Substitutions in an antibody Fv against a DUF1330 protein

The target was a DUF1330 domain-containing protein, possibly a single domain of it. Its site was a largely helical surface, rich in arginine, with glutamates and small hydrophobic patches in between.

Target sequence: MSAYIIFDIEVHDQRGYEEYRRLGAPTLATYGGRFLVRGGEAHTIEGSWSPKRVIVLEFDSISQARAWHQSAEYQAAREIRDRTAHSVGIIVQGT

Starting Fv: VH: QVQLQESGAELMKPGASVKLSCKTSGYDFLDFPIEWLKQRPGHGLEWVGEIDLELKTTKYNEKFKGRATFTADTSSNMAYMQLSSLTTEDSAIYYCARLFELVIPGFGYWGQGTSVTVSS VL: DIVMTQSPSSLSVSAGEKVTLSCKSSQSLYNSNFKENLLAWYQQKPGQAPKLLIYGASTRASGVPDRFTGSGSGTDFTLTISSVQAEDLAVYYCQNLFDTPYTFGAGTKLELK

In silico complex, binder last:
């Protein structure tokens, strides 16, 4: 059963965010992480949520998703994202 | 294997516009930006700019801003550079290129180059 | 813009000699997020596209012979060819990859005697 990480990211420092992307994206492979959505066009269908940059990642399990997110290599990249963007994120169990 | 294949040579008049293409294969087109470069004989290499297909952003060398326009068609893995208001100083070989890897930058994959000749 | 200054502009050497090419940038190319100097070296032979030799100042691209060594940091960088061979006849360019525009040096032309 797959698990998903969903981010909604508002970038305020484009150069620093690009550096985060370059350091962060390669960290996925060790944990079997895959992009399903990489900032694709988002359309609000209900409510007042206005997403900025939506990322959806797929993992083989919640355990792998957590292991990636907590990994030293991803957390190092995340420090850059935290300075360059505002992000909210969740892990979701798939069916 | 990663490949970038560019369009054929162009003969142009001053004041015209030209549109160069770069067809990519062997990788996911969204994973890397496409870089554009110019090389005139005796003037070395100049970076024209880049298009990032994931972030949907462009960066231009100020020397070319307003004259160079980058576009792409993700369904066909095609990147394009349009250069307008051509002068004889635009006569050059134009390359598309891609980073070798994401973490440490270096242009590891290059097209074969497109010759553009601008003459009166 | 970051100015990249290469020296010498050309040199002529015998096969088997050690060659050292200089590249200097007008500001530091060290990026603290990557913990690397963002400098690349390229080889270009007549009628061909440039070929990446070195990136991150000192990392050899795959397939590049061991005789090519990149070194230096900050603003001063060196490409060393430990034993020049006939197929090394080319122009060598360094490139700033620290900040846009990603500027190149004017090149060093290497010829065999």
């Amino acid at each position: 059963m797959s698990a998903y990480i969903i981010f909604d990211i508002e970038v305020h420092d484009q150069r620093g965010y690009e550096e985060y992307r370059r350091l962060g994206a390669p960290t996925l492979a060790t944990y079997g992480g895959r992009f399903l959505v990489r900032g694709g066009e988002a359309h609000t269908i209900e409510g007042s949520w206005s997403p900025k940059r939506v990322i959806v990642l797929e993992f083989d399990s919640i355990s792998q998703a957590r292991a990636w997110h907590q990994s030293a290599e991803y957390q190092a990249a995340r420090e850059i994202r935290d300075r360059t963007a505002h992000s909210v994120g969740i892990i979701v169990q798939g069916t | 294997q990663v490949q970038l294949q560019e369009s054929g040579a162009e003969l142009m008049k001053p004041g015209a516009s030209v549109k160069l293409s770069c067809k990519t294969s062997g990788y996911d087109f969204l994973d890397f930006p496409i870089e554009w470069l110019k090389q005139r004989p005796g003037h070395g290499l100049e970076w024209v700019g880049e298009i990032d297909l994931e972030l949907k952003t462009t960066k231009y060398n100020e020397k070319f801003k307003g004259r160079a326009t980058f576009t792409a068609d993700t369904s066909s893995n095609m990147a394009y550079m349009q250069l307008s208001s051509l002068t004889t100083e635009d006569s050059a070989i134009y390359y598309c290129a891609r980073l070798f890897e994401l973490v440490i930058p270096g242009f590891g994959y290059w097209g074969q180059g497109t010759s553009v000749t601008v003459s009166s | 813009d970051i100015v990249m200054t290469q020296s010498p502009s050309s040199l002529s050497v015998s096969a088997g000699e050690k060659v050292t090419l200089s590249c200097k940038s007008s500001q530091s190319l060290y990026n603290s997020n990557f913990k690397e100097n963002l400098l690349a070296w390229y080889q270009q032979k007549p009628g061909q596209a440039p070929k990446l030799l070195i990136y991150g100042a000192s990392t050899r691209a795959s397939g590049v012979p061991d005789r090519f060594t990149g070194s230096g940091s900050g603003t001063d960088f060196t490409l060393t060819i430990s034993s020049v061979q006939a197929e090394d006849l080319a122009v060598y360019y360094c490139q700033n990859l620290f900040d846009t525009p990603y500027t190149f040096g004017a090149g060093t032309k290497l010829e065999l005697k």

Structures and binding effects alike were computed rather than measured. Numbering is sequential along each chain and follows no antibody scheme.

At the start, heavy-chain D31, D52 and E54 faced the target's R21, R38 and R53, while the light chain's CDR-L1 lay against target E19, R22 and L23. Each variant was built on, and compared with, the best design so far, called the working design.

Heavy-chain E54R with light-chain D99T was predicted to impair binding severely. E54 had formed salt bridges with target R21, R38 and R53, and D99 with target R15. The variant could not be placed reliably, but putting a positive charge among arginines while removing another acid was a plausible cause.

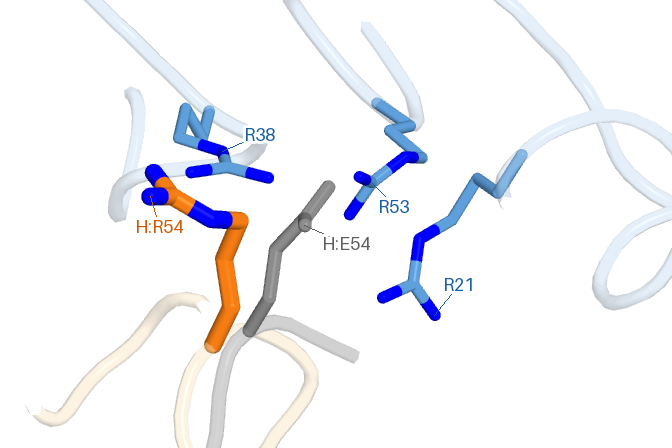
Heavy-chain E54R is overlaid on the earlier pose near target R21, R38 and R53, with the old side chain gray, the new one orange and target residues blue. Each close-up shows one of several predicted models, with close polar atoms joined by dashes; a bond that most other predictions lack is treated as absent in the text.

Heavy-chain V103S with light-chain F98Y came out ahead in the prediction and became the working design. V103 had only grazed target R22, L23 and P26, and serine still brushed R22 and L23. Y98 kept the backbone hydrogen bond to target R15, while heavy-chain P105 lost its packing against target R22. These contacts did not explain the gain.

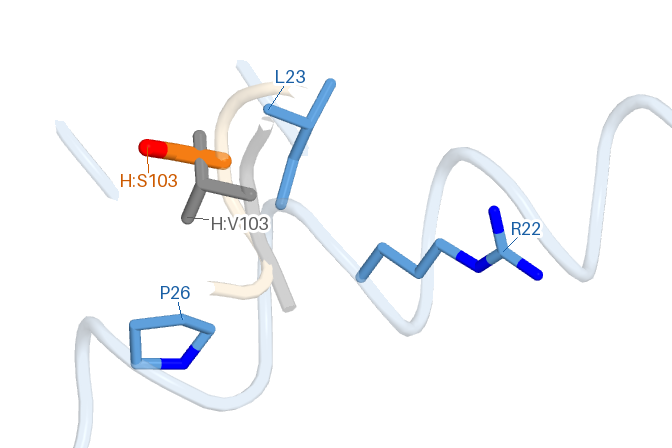
Heavy-chain V103S is shown beside target R22, L23 and P26.

Heavy-chain S103T and light-chain N33D were expected to reduce affinity. Threonine gained packing against target P26. N33 had hydrogen-bonded to target E19 and R83, whereas aspartate formed a salt bridge with R83 but brought its negative charge close to E19. An amide can both donate and accept hydrogen bonds, which probably suited this spot between opposite charges.

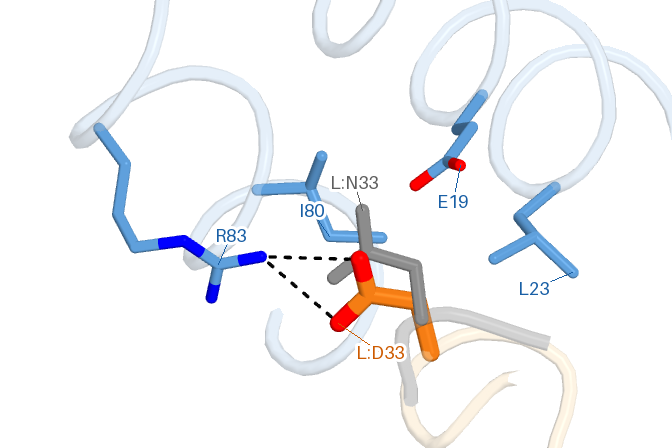
Light-chain N33D is shown with target E19, L23, I80 and R83.

The variant with heavy-chain L102F and light-chain F34Y came out far behind in the prediction. In CDR-H3, L102 had rested against target R22 and P26, and phenylalanine met A25 and P26 instead. Y34 kept target E19 and L23 but also lost R22. Poorer packing around that arginine may have been the cost, though neither substitution was isolated.

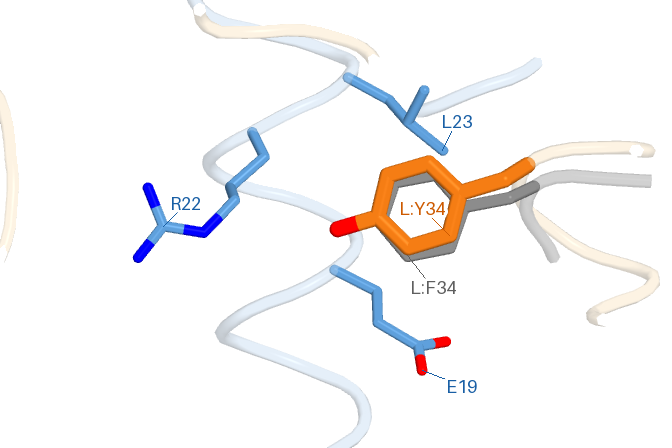
Light-chain F34Y is shown with target E19, R22 and L23.

Heavy-chain F107L with light-chain A61D was predicted to improve binding, and both were carried forward. These positions, in CDR-H3 and CDR-L2 respectively, made no lasting contact with the target before or after. An unfavorable approach of heavy-chain E50 to target E18 disappeared, so the benefit may have been indirect.

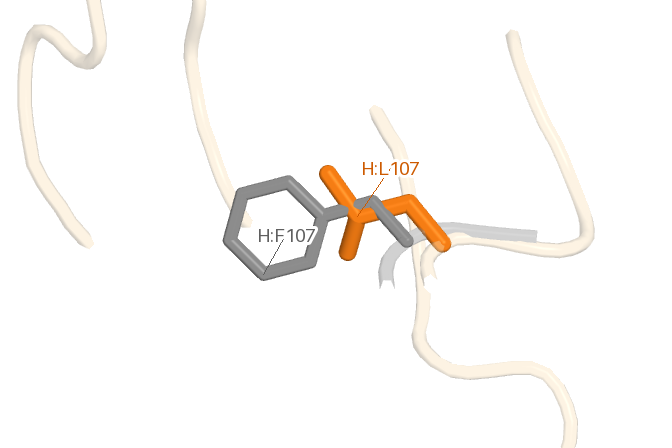
Heavy-chain F107L is shown with no target residue near enough to draw.

Light-chain N33D and F34R were expected to reduce affinity sharply. D33 paired with target R83 but lost the hydrogen bond to target E19, as did light-chain N31. R34 formed a salt bridge with E19, yet set a positive charge beside target R22, where phenylalanine had packed. The new ion pairs apparently did not make up for those changes.

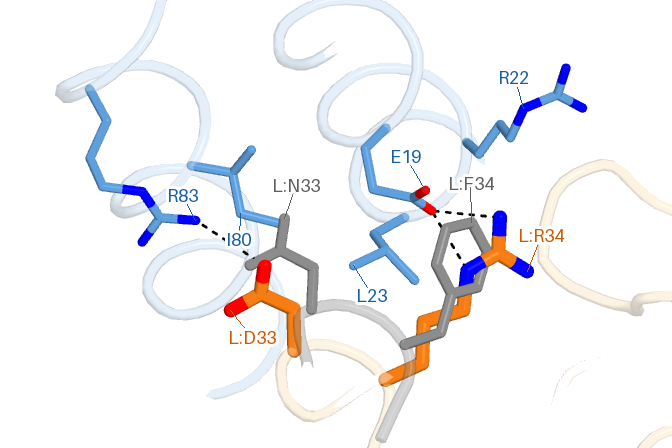
Light-chain F34R and N33D are shown with target E19, R22, L23, I80 and R83.

Heavy-chain F32Y and F100K were expected to enhance affinity, and both joined the working design. Neither phenylalanine had held a steady target contact. Y32 just reached target R21, K100 made no lasting contact, and heavy-chain L102 gained packing against R21. The loops may have settled better around that arginine, though the credit could not be divided.

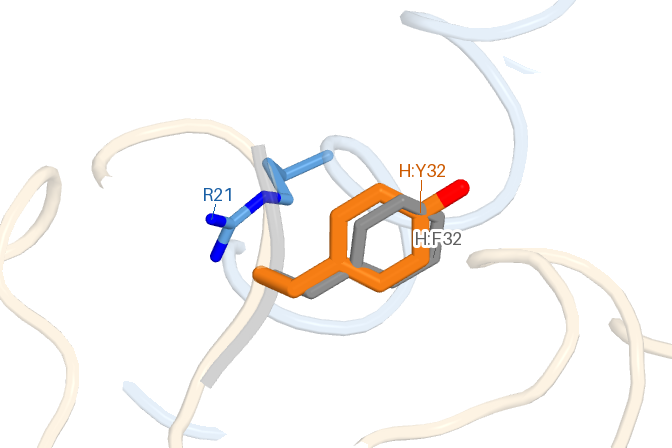
Heavy-chain F32Y is shown near target R21.

With heavy-chain L102W and P105E, the design fell far behind in the prediction. Tryptophan added packing against target A25 but lost leucine's backbone hydrogen bond to target R22, which position 105 only grazed either way. Heavy-chain L30 and D31 lost their backbone bonds to target R21, and D28 its salt bridge to target R38. The larger ring may have displaced CDR-H1.

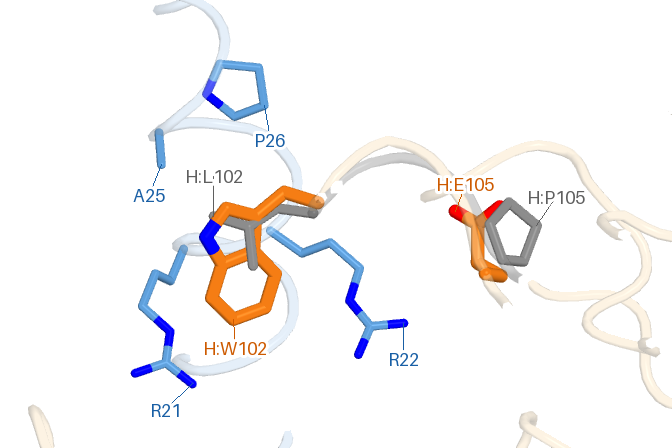
Heavy-chain L102W and P105E are shown with target R21, R22, A25 and P26.

Heavy-chain L55I with light-chain F34R was predicted to impair binding greatly. L55 had lain against target Y17 and E18, and F34 against target E19, R22 and L23. No dependable pose emerged, so the new contacts were unknown, although F34R had already been part of another large predicted loss.

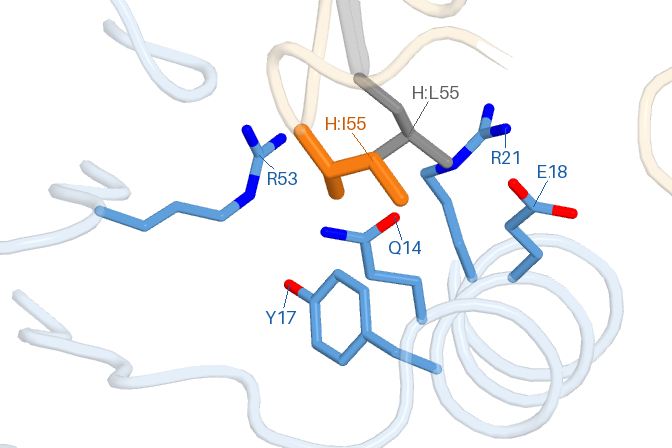
Heavy-chain L55I is shown with target Q14, Y17, E18, R21 and R53.

Heavy-chain L99Q and light-chain N33D came out far behind in the prediction. Glutamine, like leucine, hardly reached target R22. D33 again traded its hydrogen bonds for a salt bridge to target R83 and likely repulsion from target E19. The backbone bonds from heavy-chain L30 and D31 to target R21 also went, which may have deepened the loss.

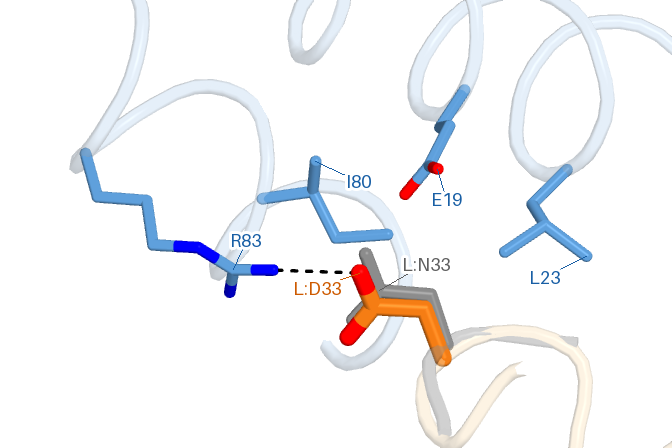
Light-chain N33D is shown among target E19, L23, I80 and R83.

For heavy-chain L102I with light-chain F34N, a large reduction in affinity was expected. Isoleucine only skimmed the target helix, giving up leucine's packing and its backbone bond to R22. N34 retained only target L23, and CDR-H1 lost bonds to target R21 and R38. Side-chain shape appeared to matter, since isoleucine is as hydrophobic as leucine but branches closer to the backbone.

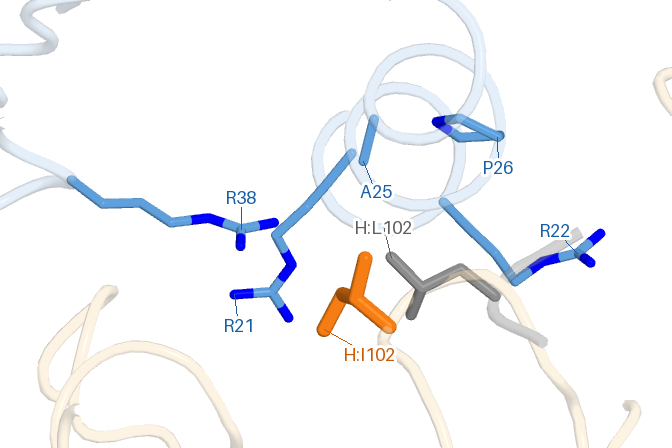
Heavy-chain L102I is shown with target R21, R22, A25, P26 and R38.

Light-chain N31H and D99N were predicted to impair binding. Histidine preserved the hydrogen bond to target E19, while N99 replaced the salt bridge to target R15 with a hydrogen bond. The missing charge was the likelier cause, although a cost from histidine could not be excluded.

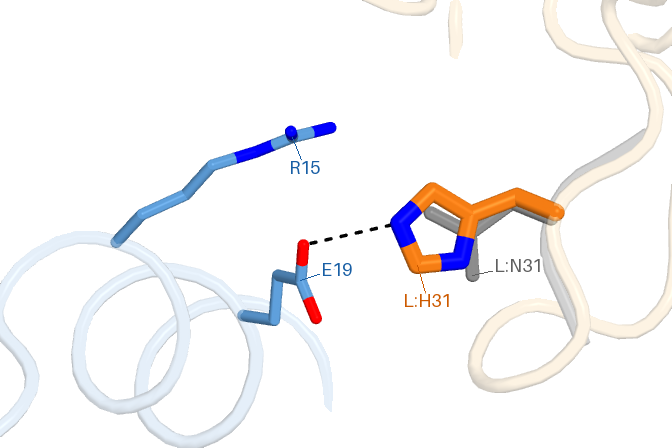
Light-chain N31H is shown with target R15 and E19.

Heavy-chain L55W and L99E put the design far behind in the prediction. Tryptophan kept target Y17 and reached V11, Q14 and R53, but left E18. E99 gained a salt bridge to target R22. Meanwhile, heavy-chain L30 and D31 lost their backbone bonds to target R21, and K56 its bond to the backbone of target G39. The added contacts seemed to come at the expense of more useful ones.

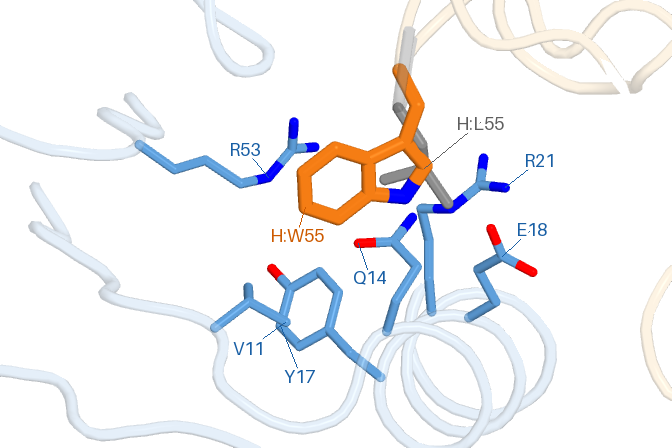
Heavy-chain L55W is shown with target V11, Q14, Y17, E18, R21 and R53.

Heavy-chain E54Q with L55E was expected to reduce affinity greatly. The pose was too uncertain to read new contacts from. Plausibly, glutamine gave up the salt bridges to target R21 and R53, while the new glutamate put negative charge where leucine had packed against target Y17 and E18.

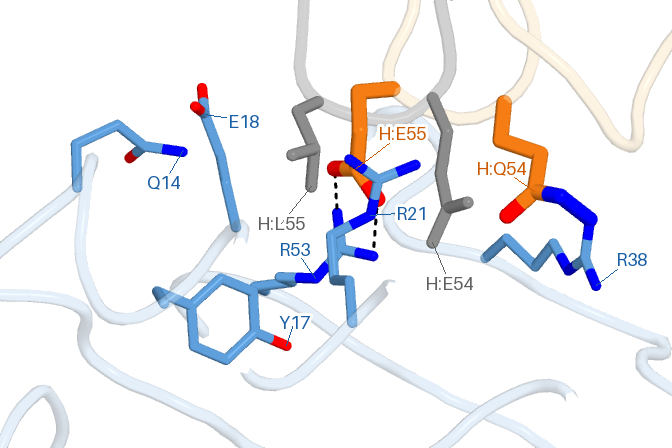
Heavy-chain L55E and E54Q are shown with target Q14, Y17, E18, R21, R38 and R53.

Heavy-chain L55V and S103G were predicted to impair binding severely, again without a trustworthy pose. Valine may have been too short to reproduce leucine's packing against target Y17 and E18. S103 had made only glancing contact, but glycine could have loosened CDR-H3.

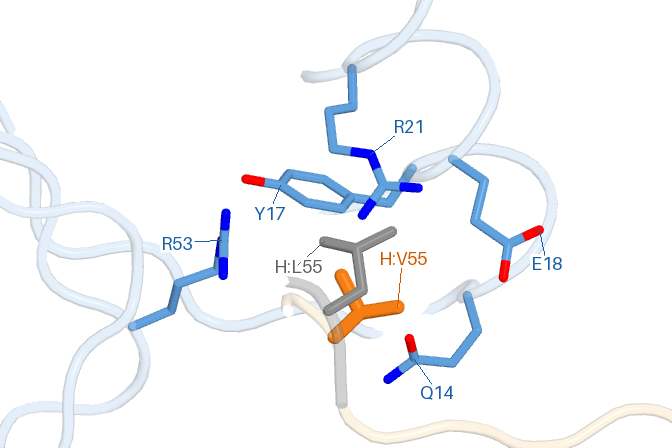
Heavy-chain L55V is shown with target Q14, Y17, E18, R21 and R53.

Heavy-chain L99W with light-chain Y98Q came out about level in the prediction and was not kept. Q98 preserved the bond to target R15, which ran through the binder's backbone. W99 packed against target R22, which leucine had only grazed, and heavy-chain P33 and L55 also gained packing. The loss of the CDR-H1 backbone bonds to target R21 may have offset these gains.

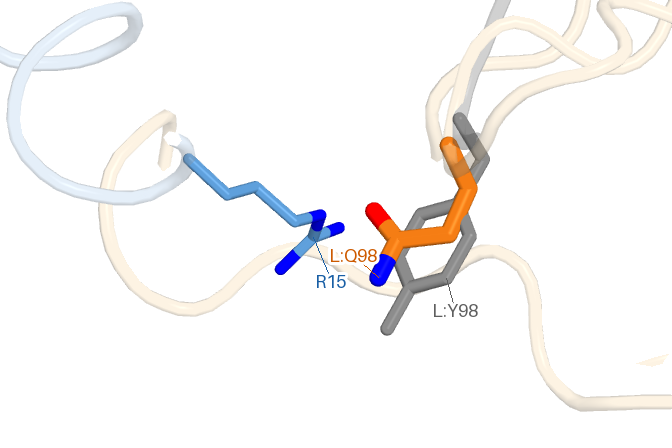
Light-chain Y98Q is shown beside target R15.

The best design overall carried heavy-chain F32Y, F100K, V103S and F107L with light-chain A61D and F98Y. It came out far ahead of the start in the prediction, with a confidently modelled interface.

Final Fv: VH: QVQLQESGAELMKPGASVKLSCKTSGYDFLDYPIEWLKQRPGHGLEWVGEIDLELKTTKYNEKFKGRATFTADTSSNMAYMQLSSLTTEDSAIYYCARLKELSIPGLGYWGQGTSVTVSS VL: DIVMTQSPSSLSVSAGEKVTLSCKSSQSLYNSNFKENLLAWYQQKPGQAPKLLIYGASTRDSGVPDRFTGSGSGTDFTLTISSVQAEDLAVYYCQNLYDTPYTFGAGTKLELK

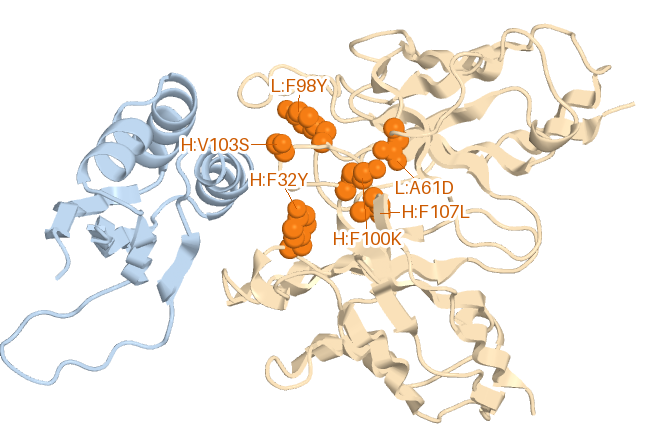
The final complex is shown with the target pale blue, the binder pale orange and the side chains that differ from the start as orange spheres.

The predictions favored acids facing the target's arginines: heavy-chain E54 and D52 at R21, E54 also at R53, heavy-chain D28 and D31 at R38, and light-chain D99 at R15. Heavy-chain K59 supplied the opposite charge for target E18. Between target E19 and R83, they favored the neutral amide of light-chain N33. For packing, they favored leucine at heavy-chain 55 against target Y17 and E18, leucine at heavy-chain 102 against target R21, R22 and P26, and phenylalanine at light-chain 34 against target E19, R22 and L23.

Because substitutions came in pairs, these preferences remained inferences. The predictions argued against removing the interface acids, adding charge beside a like charge, or changing the size or branching of those hydrophobic side chains. The predicted gains came from positions whose side chains had little or no contact with the target, with the central residues left in place.